# Fitting a two-helix minibinder to a NUDIX hydrolase

The surface this binder covers is a patchwork of strands, loops and short stretches of helix on a NUDIX hydrolase from Gammaproteobacteria. Valines, leucines and isoleucines make up much of it, interspersed with glutamates and exposed backbone groups. The minibinder, 65 residues long, lays two helices across it.

The target sequence: MSQPSSAFCVPKVAALAITYHDDKLLLIQRGKEPQLGRWGFPGGSVHAGEALVDAARRELLEETHVHAEPEQIVGVIEVNEFDANGQHHHYVLIAVLCQYQSGTAQADDDAMACQWIQMAHILSNPSAYIDHVGVLTQQIAPLINEPIPFRPVR

The starting binder: SQIQRVLKEAAEFREKAIARYKRQLASGKLGERKEKRTRRMKRVAEIQYDKIKALLKRVKAAEAQ

A model of the two together, with the target as the first chain:
Amino acid sequence: MSQPSSAFCVPKVAALAITYHDDKLLLIQRGKEPQLGRWGFPGGSVHAGEALVDAARRELLEETHVHAEPEQIVGVIEVNEFDANGQHHHYVLIAVLCQYQSGTAQADDDAMACQWIQMAHILSNPSAYIDHVGVLTQQIAPLINEPIPFRPVR
Amino acid sequence: SQIQRVLKEAAEFREKAIARYKRQLASGKLGERKEKRTRRMKRVAEIQYDKIKALLKRVKAAEAQ
Repeated sequence: MSQPSSAFCVPKVAALAITYHDDKLLLIQRGKEPQLGRWGFPGGSVHAGEALVDAARRELLEETHVHAEPEQIVGVIEVNEFDANGQHHHYVLIAVLCQYQSGTAQADDDAMACQWIQMAHILSNPSAYIDHVGVLTQQIAPLINEPIPFRPVR
Repeated sequence: SQIQRVLKEAAEFREKAIARYKRQLASGKLGERKEKRTRRMKRVAEIQYDKIKALLKRVKAAEAQ
């Protein structure tokens, strides 16, 4: 039974909310596996019947008390790995760029902490964050500085 | 299945973004700097659209077994 289950199972799908305000992105410190204690974007599973952009909004609000407007998808990341306990994690993470609207960031739900972090700090120290954080930040920095936004689905 | 539905939704989101960038580029109203950035954003959206479609194909095949 050493074969990975990726050939025989359907991955779970989750939304990540990449929320920007000025030159900063909102990150949370994960309060559960996988990547417990690492800093990453707010996010979680898309519920049955729930639109992708609504899942991003909801998870952001639940974990940080922040309201933001989804603008576009900026990444699709497949996670297919086994953790130290032999538990398989197979997810498709869909990263949704969101513009800050309101709320004071406050960690809640499964988040241990949350913080607005300058994109420049992320880019200069990407190993301090979950692996996809630096890659995604590099891709979105030019979009935020001179945005030509796709109008959000409302 | 839920993952197929979400992947289709994501693909539509990217397809609409590509269409919008195409219209902006065709308008003739962008300055040189904005035109260059819009072309880059369109390319990113196209890459992600292709990635989503490839994932959808794999998921459909897995669920058909």

All structures and binding outcomes here are computed by a model, not measured. Each trial mutates the best binder so far, called the incumbent, and is compared with it.

## The helix ends and middles

Q: Is the E63F variant predicted to outperform the starting design at binding?

A: No, it underperforms. Glu63, near the end of the binder's second helix, rests against target Val10. A phenylalanine might seem a natural partner for valine, but the ring finds no lasting contact. Binder Met41 newly touches target Gln72, which is not enough to compensate.

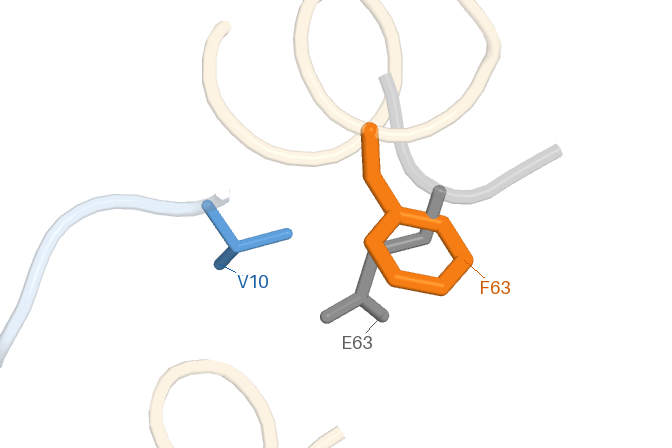
E63F beside target Val10, with the old side chain in gray, the new one in orange and target residues in blue. Each close-up shows one of several predicted models, with close polar atoms joined by dashes; the description keeps to bonds found in a majority of the models.

Q: Is A17M a predicted gain-of-affinity mutation?

A: No, it reduces modelled affinity. Neither alanine nor the longer methionine at this helix 1 position stays in touch with the target, so the contacts leave the decline unexplained.

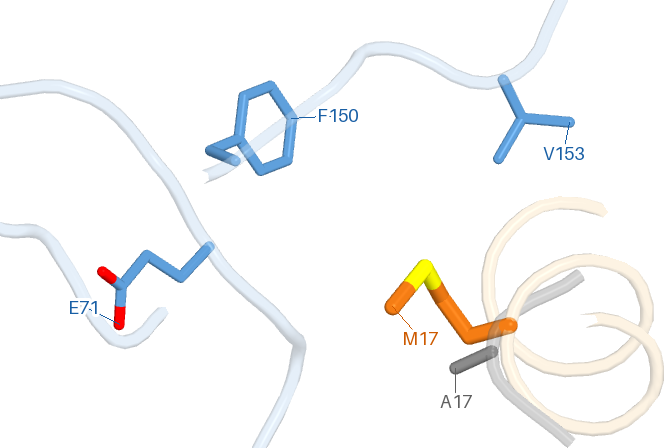
A17M with target Glu71, Phe150 and Val153.

Q: If M41Q were adopted, would it be worth keeping for binding?

A: No, predicted binding declines sharply. Met41 on helix 2 lies against target Leu143, and with glutamine there the model cannot place the binder reliably. A polar amide is probably a poor substitute for methionine's greasy chain beside a leucine.

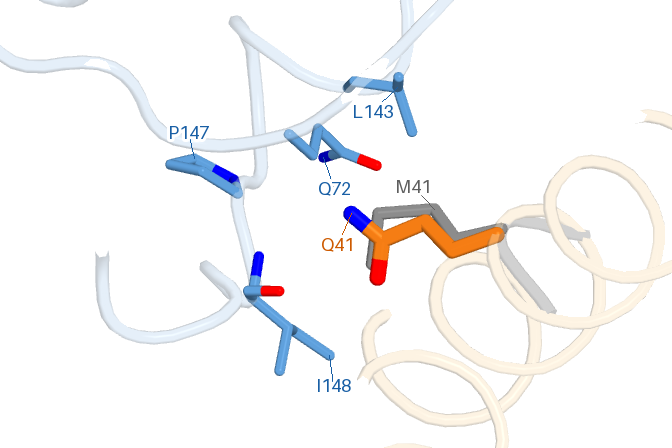
M41Q, laid onto the earlier design's pose, with target Gln72, Leu143, Pro147 and Ile148.

Q: Does the Q65I variant beat the incumbent in predicted binding?

A: No, it falls short. The binder's terminal residue has no persistent target contact as either glutamine or isoleucine. The pose shifts, with binder Arg40 reaching the backbone of target Pro142 and binder Met41 engaging target Gln72, but those additions do not explain a loss.

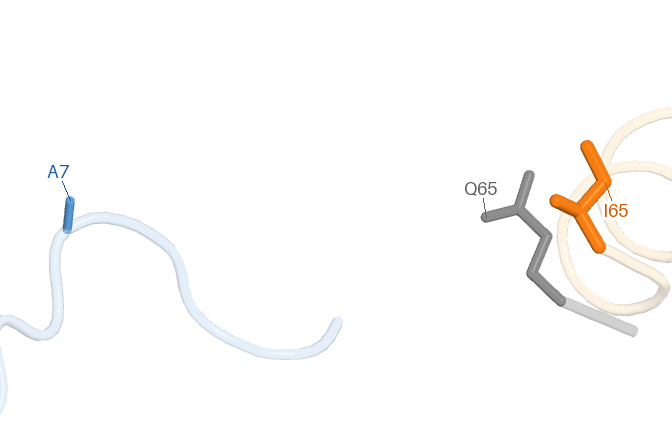
Q65I with target Ala7.

## Helix 1 and the target from Val46 to Leu52

Q: Is E9Y/E63I expected to raise affinity?

A: No, it lowers it greatly. In the incumbent, Glu9 nestles against target Ala51 and Leu52 and hydrogen bonds to the Leu52 backbone, while Glu63 touches target Val10. The double mutant has no trustworthy docked structure, and this trial cannot say which change is responsible.

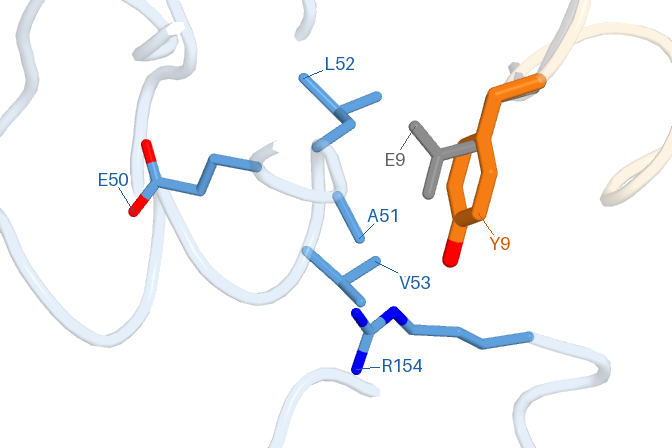
The E9Y mutation with target Glu50, Ala51, Leu52, Val53 and Arg154.

Q: Would E9Y alone be worth adopting?

A: No, computed binding again drops steeply, and the binder's placement is again uncertain. E9Y therefore suffices for the damage, leaving the effect of E63I unknown. A carboxylate is a good acceptor for an exposed backbone NH, and a bulky tyrosine probably cannot reproduce that geometry at target Leu52.

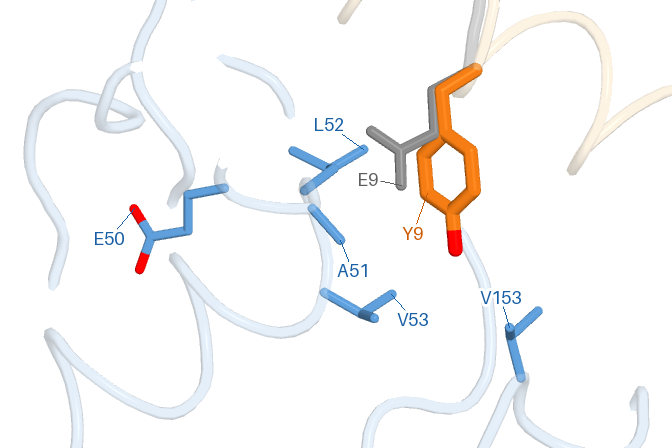
E9Y, laid onto the earlier design's pose, with target Glu50, Ala51, Leu52 and Val53.

Q: Does the Q2N variant outperform the incumbent in the model?

A: Yes, by a wide margin, and it becomes the new incumbent. At the start of helix 1, both glutamine and asparagine hydrogen bond to the backbone of target Val46. Further along, binder Ala10 now meets target Ile94. Asparagine is one methylene shorter, so it may make the same bond with less flexibility and seat the helix more closely.

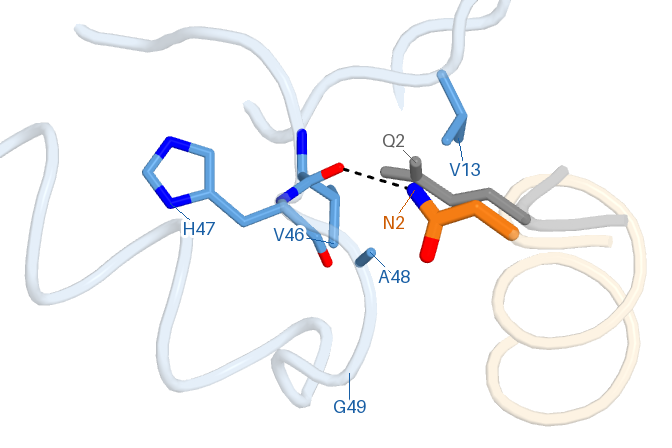
Q2N with target Val13, Val46, His47, Ala48 and Gly49.

## The target's Gln72 strand and the patch around Leu143

Q: Is M41R a predicted gain-of-affinity mutation?

A: No, affinity is about unchanged, so it is not kept. Arginine preserves methionine's contact with target Leu143. It adds a salt bridge to target Glu71, contact with Gln72, and hydrogen bonds to Tyr20 and the backbone at Gln72 and Leu143.

Elsewhere, binder Ile3, Val6 and Phe13 gain contacts with target Val92, Leu52 and Pro70, respectively. However, binder Arg14 and Lys51 lose their hydrogen bonds to the backbone of target Ile73 and Val76, and binder Glu9 no longer nestles against Leu52. The gains and losses appear to cancel.

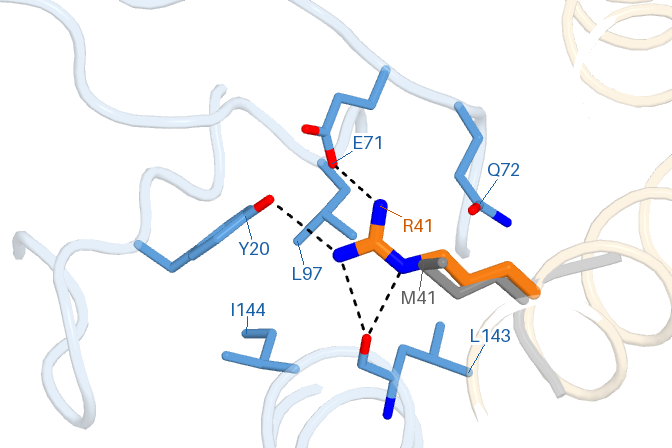
M41R, with the old binder laid onto the new pose, among target Tyr20, Glu71, Gln72 and Leu143.

Q: If K36R/M41R were adopted, would the pair be worth keeping?

A: Yes, predicted binding improves, and both mutations enter the incumbent. Arg41 builds much the same network as before, with the same trade-offs elsewhere. On the same helix, Lys36 has no regular partner, whereas Arg36 forms a salt bridge with target Glu146, plausibly helped by its longer reach and broad guanidinium group. Since M41R alone is neutral, K36R seems to supply the advantage, though it is only tested alongside Arg41.

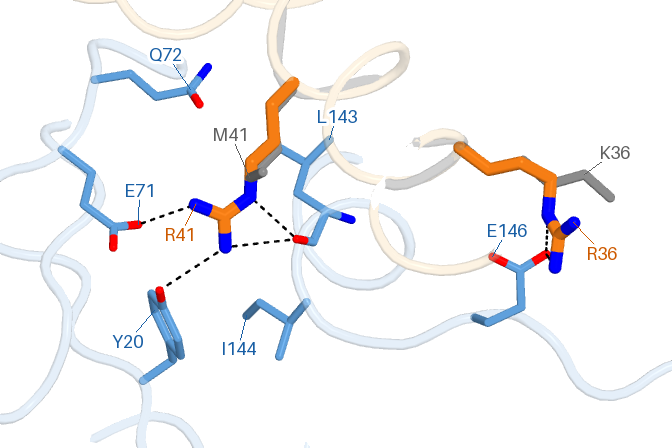
K36R/M41R, with the old binder laid onto the new pose, among target Tyr20, Glu71, Gln72, Leu143 and Glu146.

Q: Is the F13L variant expected to bind better than the incumbent?

A: No, it does worse. From helix 1, Phe13 spreads over target Val53 and the strand from Pro70 to Ile73, while leucine reaches only Ile73. Binder Glu9 gains contact with target Ala51 and Leu52, but binder Arg20 and Tyr21 let go of target Glu71 and Gln72. The broad ring seems to matter, beyond simply being hydrophobic.

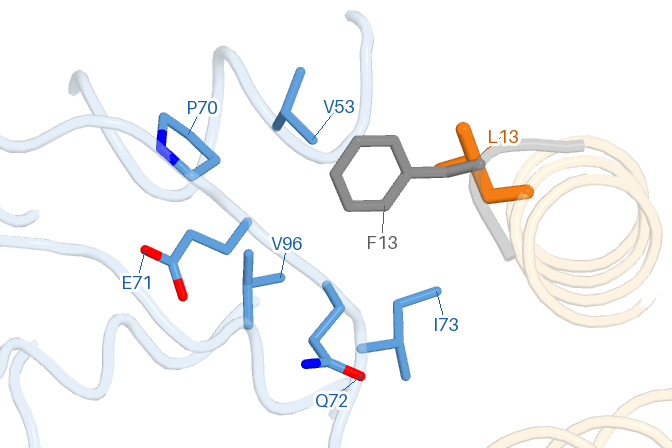
F13L with target Val53, Pro70, Glu71, Gln72 and Ile73.

Q: Does Q48E increase modelled affinity?

A: No, affinity stays about level, and Gln48 remains. This helix 2 glutamine lies along target Ile73, Val74 and Gly75. Glutamate gives up Ile73 but hydrogen bonds to target Gln139, and binder Arg40 picks up target Pro147. The two side chains have nearly the same shape, which may matter more here than charge.

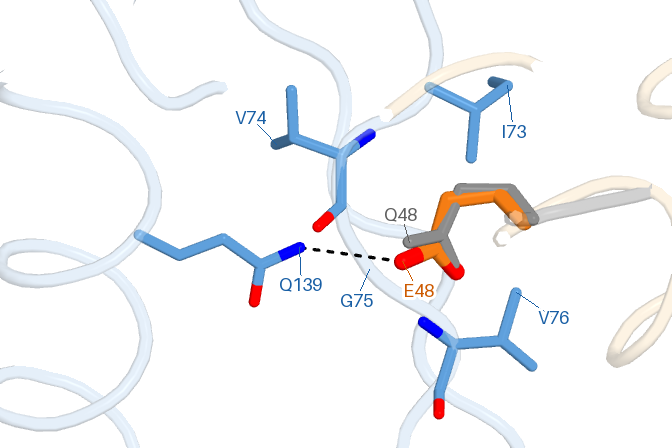
Q48E with target Ile73, Val74, Gly75 and Gln139.

Q: Would R40V be a mutation worth keeping?

A: No, predicted binding declines. Arg40 on helix 2 leans on target Pro142, hydrogen bonds to its backbone and forms a salt bridge with Glu146. Valine touches Pro142 and Leu143 but can make neither polar interaction, and binder Arg36 loses its bridge to Glu146 too. Nonpolar contact apparently cannot replace that charge pairing.

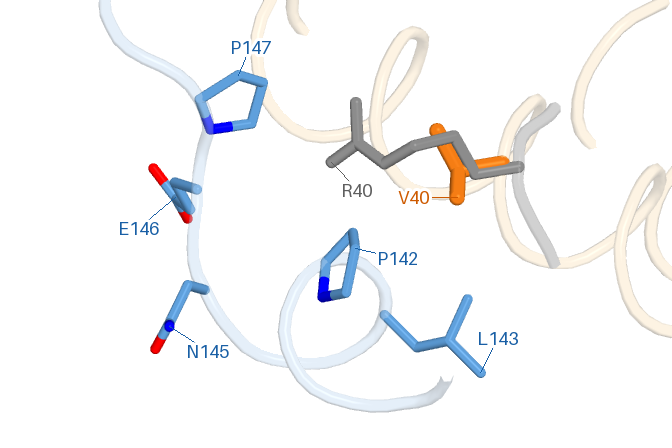
R40V with target Pro142, Leu143 and Glu146.

Q: Does the R41Y variant outperform the incumbent in computed binding?

A: No, it underperforms. Tyrosine sits against target Pro142 and Leu143 but abandons arginine's links to Tyr20, Glu71 and Gln72. Binder Val6, Phe13 and Arg20 also shed contacts, while Glu9 regains its fit against target Leu52. Methionine matches arginine without that polar network, so shape probably counts too: a rigid ring may fit less well than a long, flexible chain.

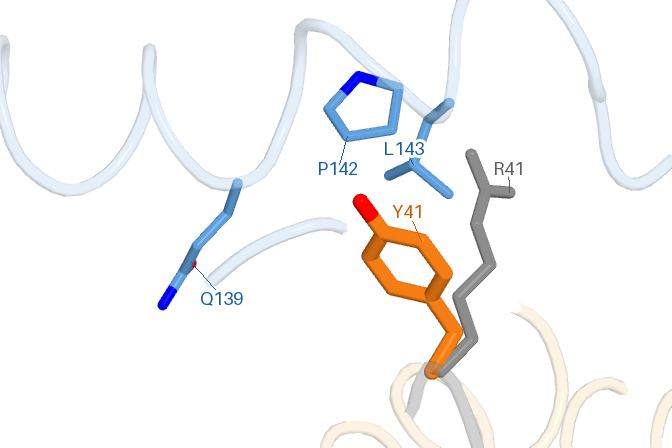
R41Y, with the old binder laid onto the new pose, beside target Gln139, Pro142 and Leu143.

## The flanks of the interface and target Ile73

Q: Is R5G a predicted gain-of-affinity mutation?

A: No, it causes a large loss. Arg5 on helix 1 covers target Gly49 and hydrogen bonds to the backbone of His47 and Glu50. With glycine, the model finds no convincing way to dock the binder. Removing the side chain presumably releases this loop, and glycine may also loosen the helix.

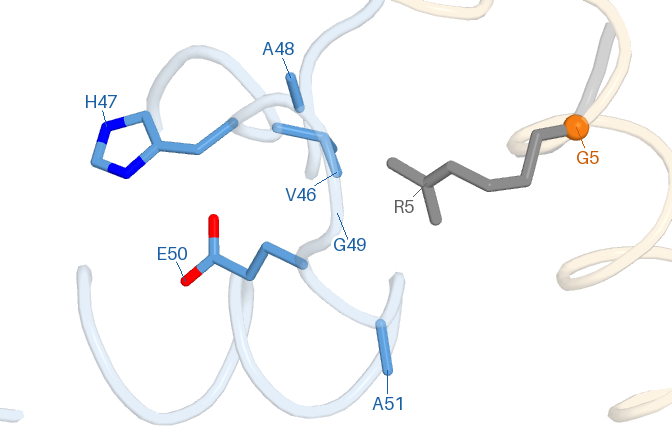
R5G, laid onto the earlier design's pose, with target His47, Ala48, Gly49 and Glu50.

Q: If R58F were adopted, would it help binding?

A: No, predicted binding falls a long way. Arg58, late in helix 2, forms a salt bridge with target Glu78, whereas the uncharged phenylalanine finds no steady partner. Binder Glu63 also parts from target Val10, suggesting that this end of the helix loses its hold, although binder Arg41 gains contact with target Gln72.

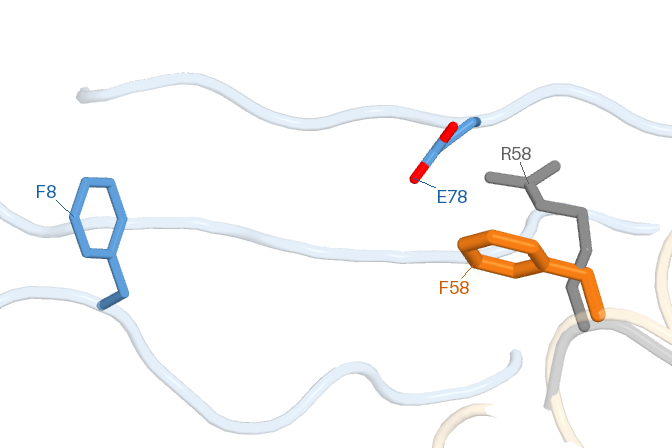
R58F with target Phe8 and Glu78.

Q: Is the R14N variant predicted to outperform the incumbent?

A: Yes, by a large margin, and it is carried forward. Arg14 on helix 1 has had no consistent target contact since Arg41 arrived. Asparagine restores both the hydrogen bond to the backbone of target Ile73 and the close fit against that residue. Binder Ala10 now touches Ile73 as well, and binder Arg40 reaches target Pro147. A short amide probably suits this pose better than a long, mobile arginine.

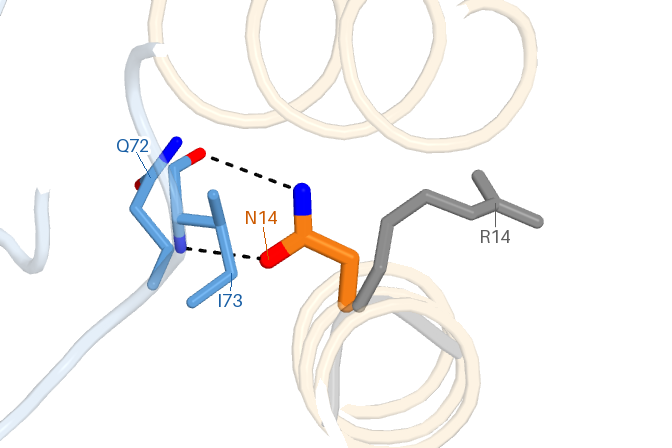
R14N with target Gln72 and Ile73.

Q: Is R20M/R33P expected to improve affinity?

A: No, affinity barely moves, and the incumbent stands. On helix 1, Met20 forfeits arginine's hydrogen bond to the backbone of target Glu71. Early in helix 2, Pro33 touches target Glu146 just as Arg33 does, while binder Arg40 loses target Pro147. Both positions may be tolerant, but opposing effects could also be cancelling.

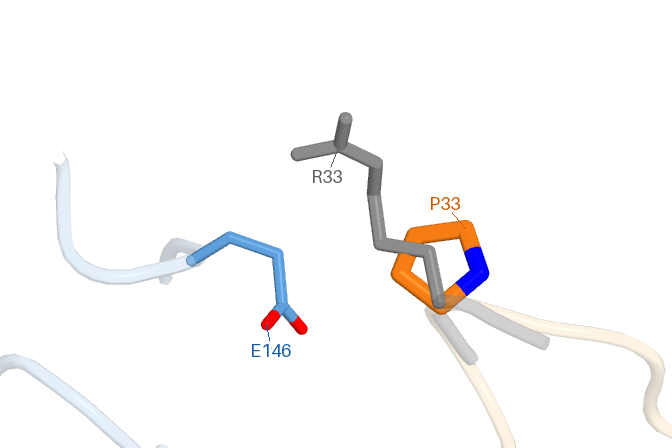
The R33P mutation with target Glu146.

## The whole interface

The best design carries Q2N/R14N/K36R/M41R. Its modelled interface is confident, and it is predicted to bind far better than the starting design.

Its sequence: SNIQRVLKEAAEFNEKAIARYKRQLASGKLGERKERRTRRRKRVAEIQYDKIKALLKRVKAAEAQ

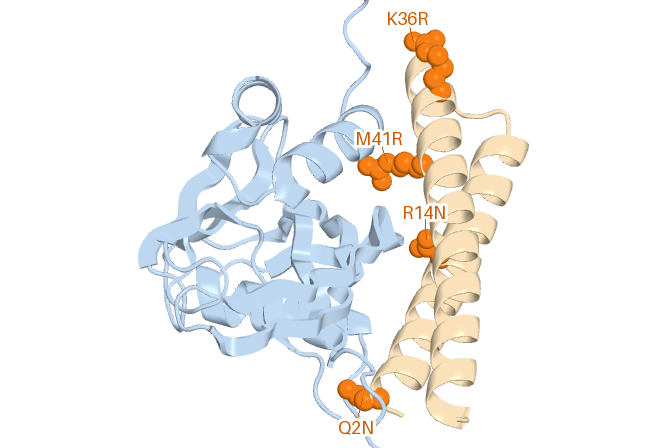
The final complex, with the target in pale blue, the binder in pale orange and side chains that differ from the start as orange spheres.

On helix 1, the predictions favor side chains that bond to exposed target backbone: short asparagines at positions 2 and 14 for Val46 and Ile73, arginine at 5 for His47 and Glu50, and glutamate at 9 for Leu52. Among these polar anchors, the binder's Phe13 supplies a broad ring to cover target Val53 and the Pro70 to Ile73 strand.

On helix 2, they favor arginines at 36 and 40, facing target Glu146. Position 41 does best with a long, flexible chain against target Leu143, either methionine or the arginine that also reaches Tyr20 and Glu71. Position 48 accepts glutamine or glutamate. Arg58 looks worth keeping, even though its bridge to target Glu78 is not a steady feature of the final model.

The predictions argue against aromatic rings at binder positions 9, 41, 58 and 63, glutamine at 41, shrinking the side chains at 5, 13 or 40, and hydrophobic swaps at 17 and 65, which gain no contact of their own. Although much of this target surface is nonpolar, the modelled gains come from polar side chains that match a nearby backbone group or charge.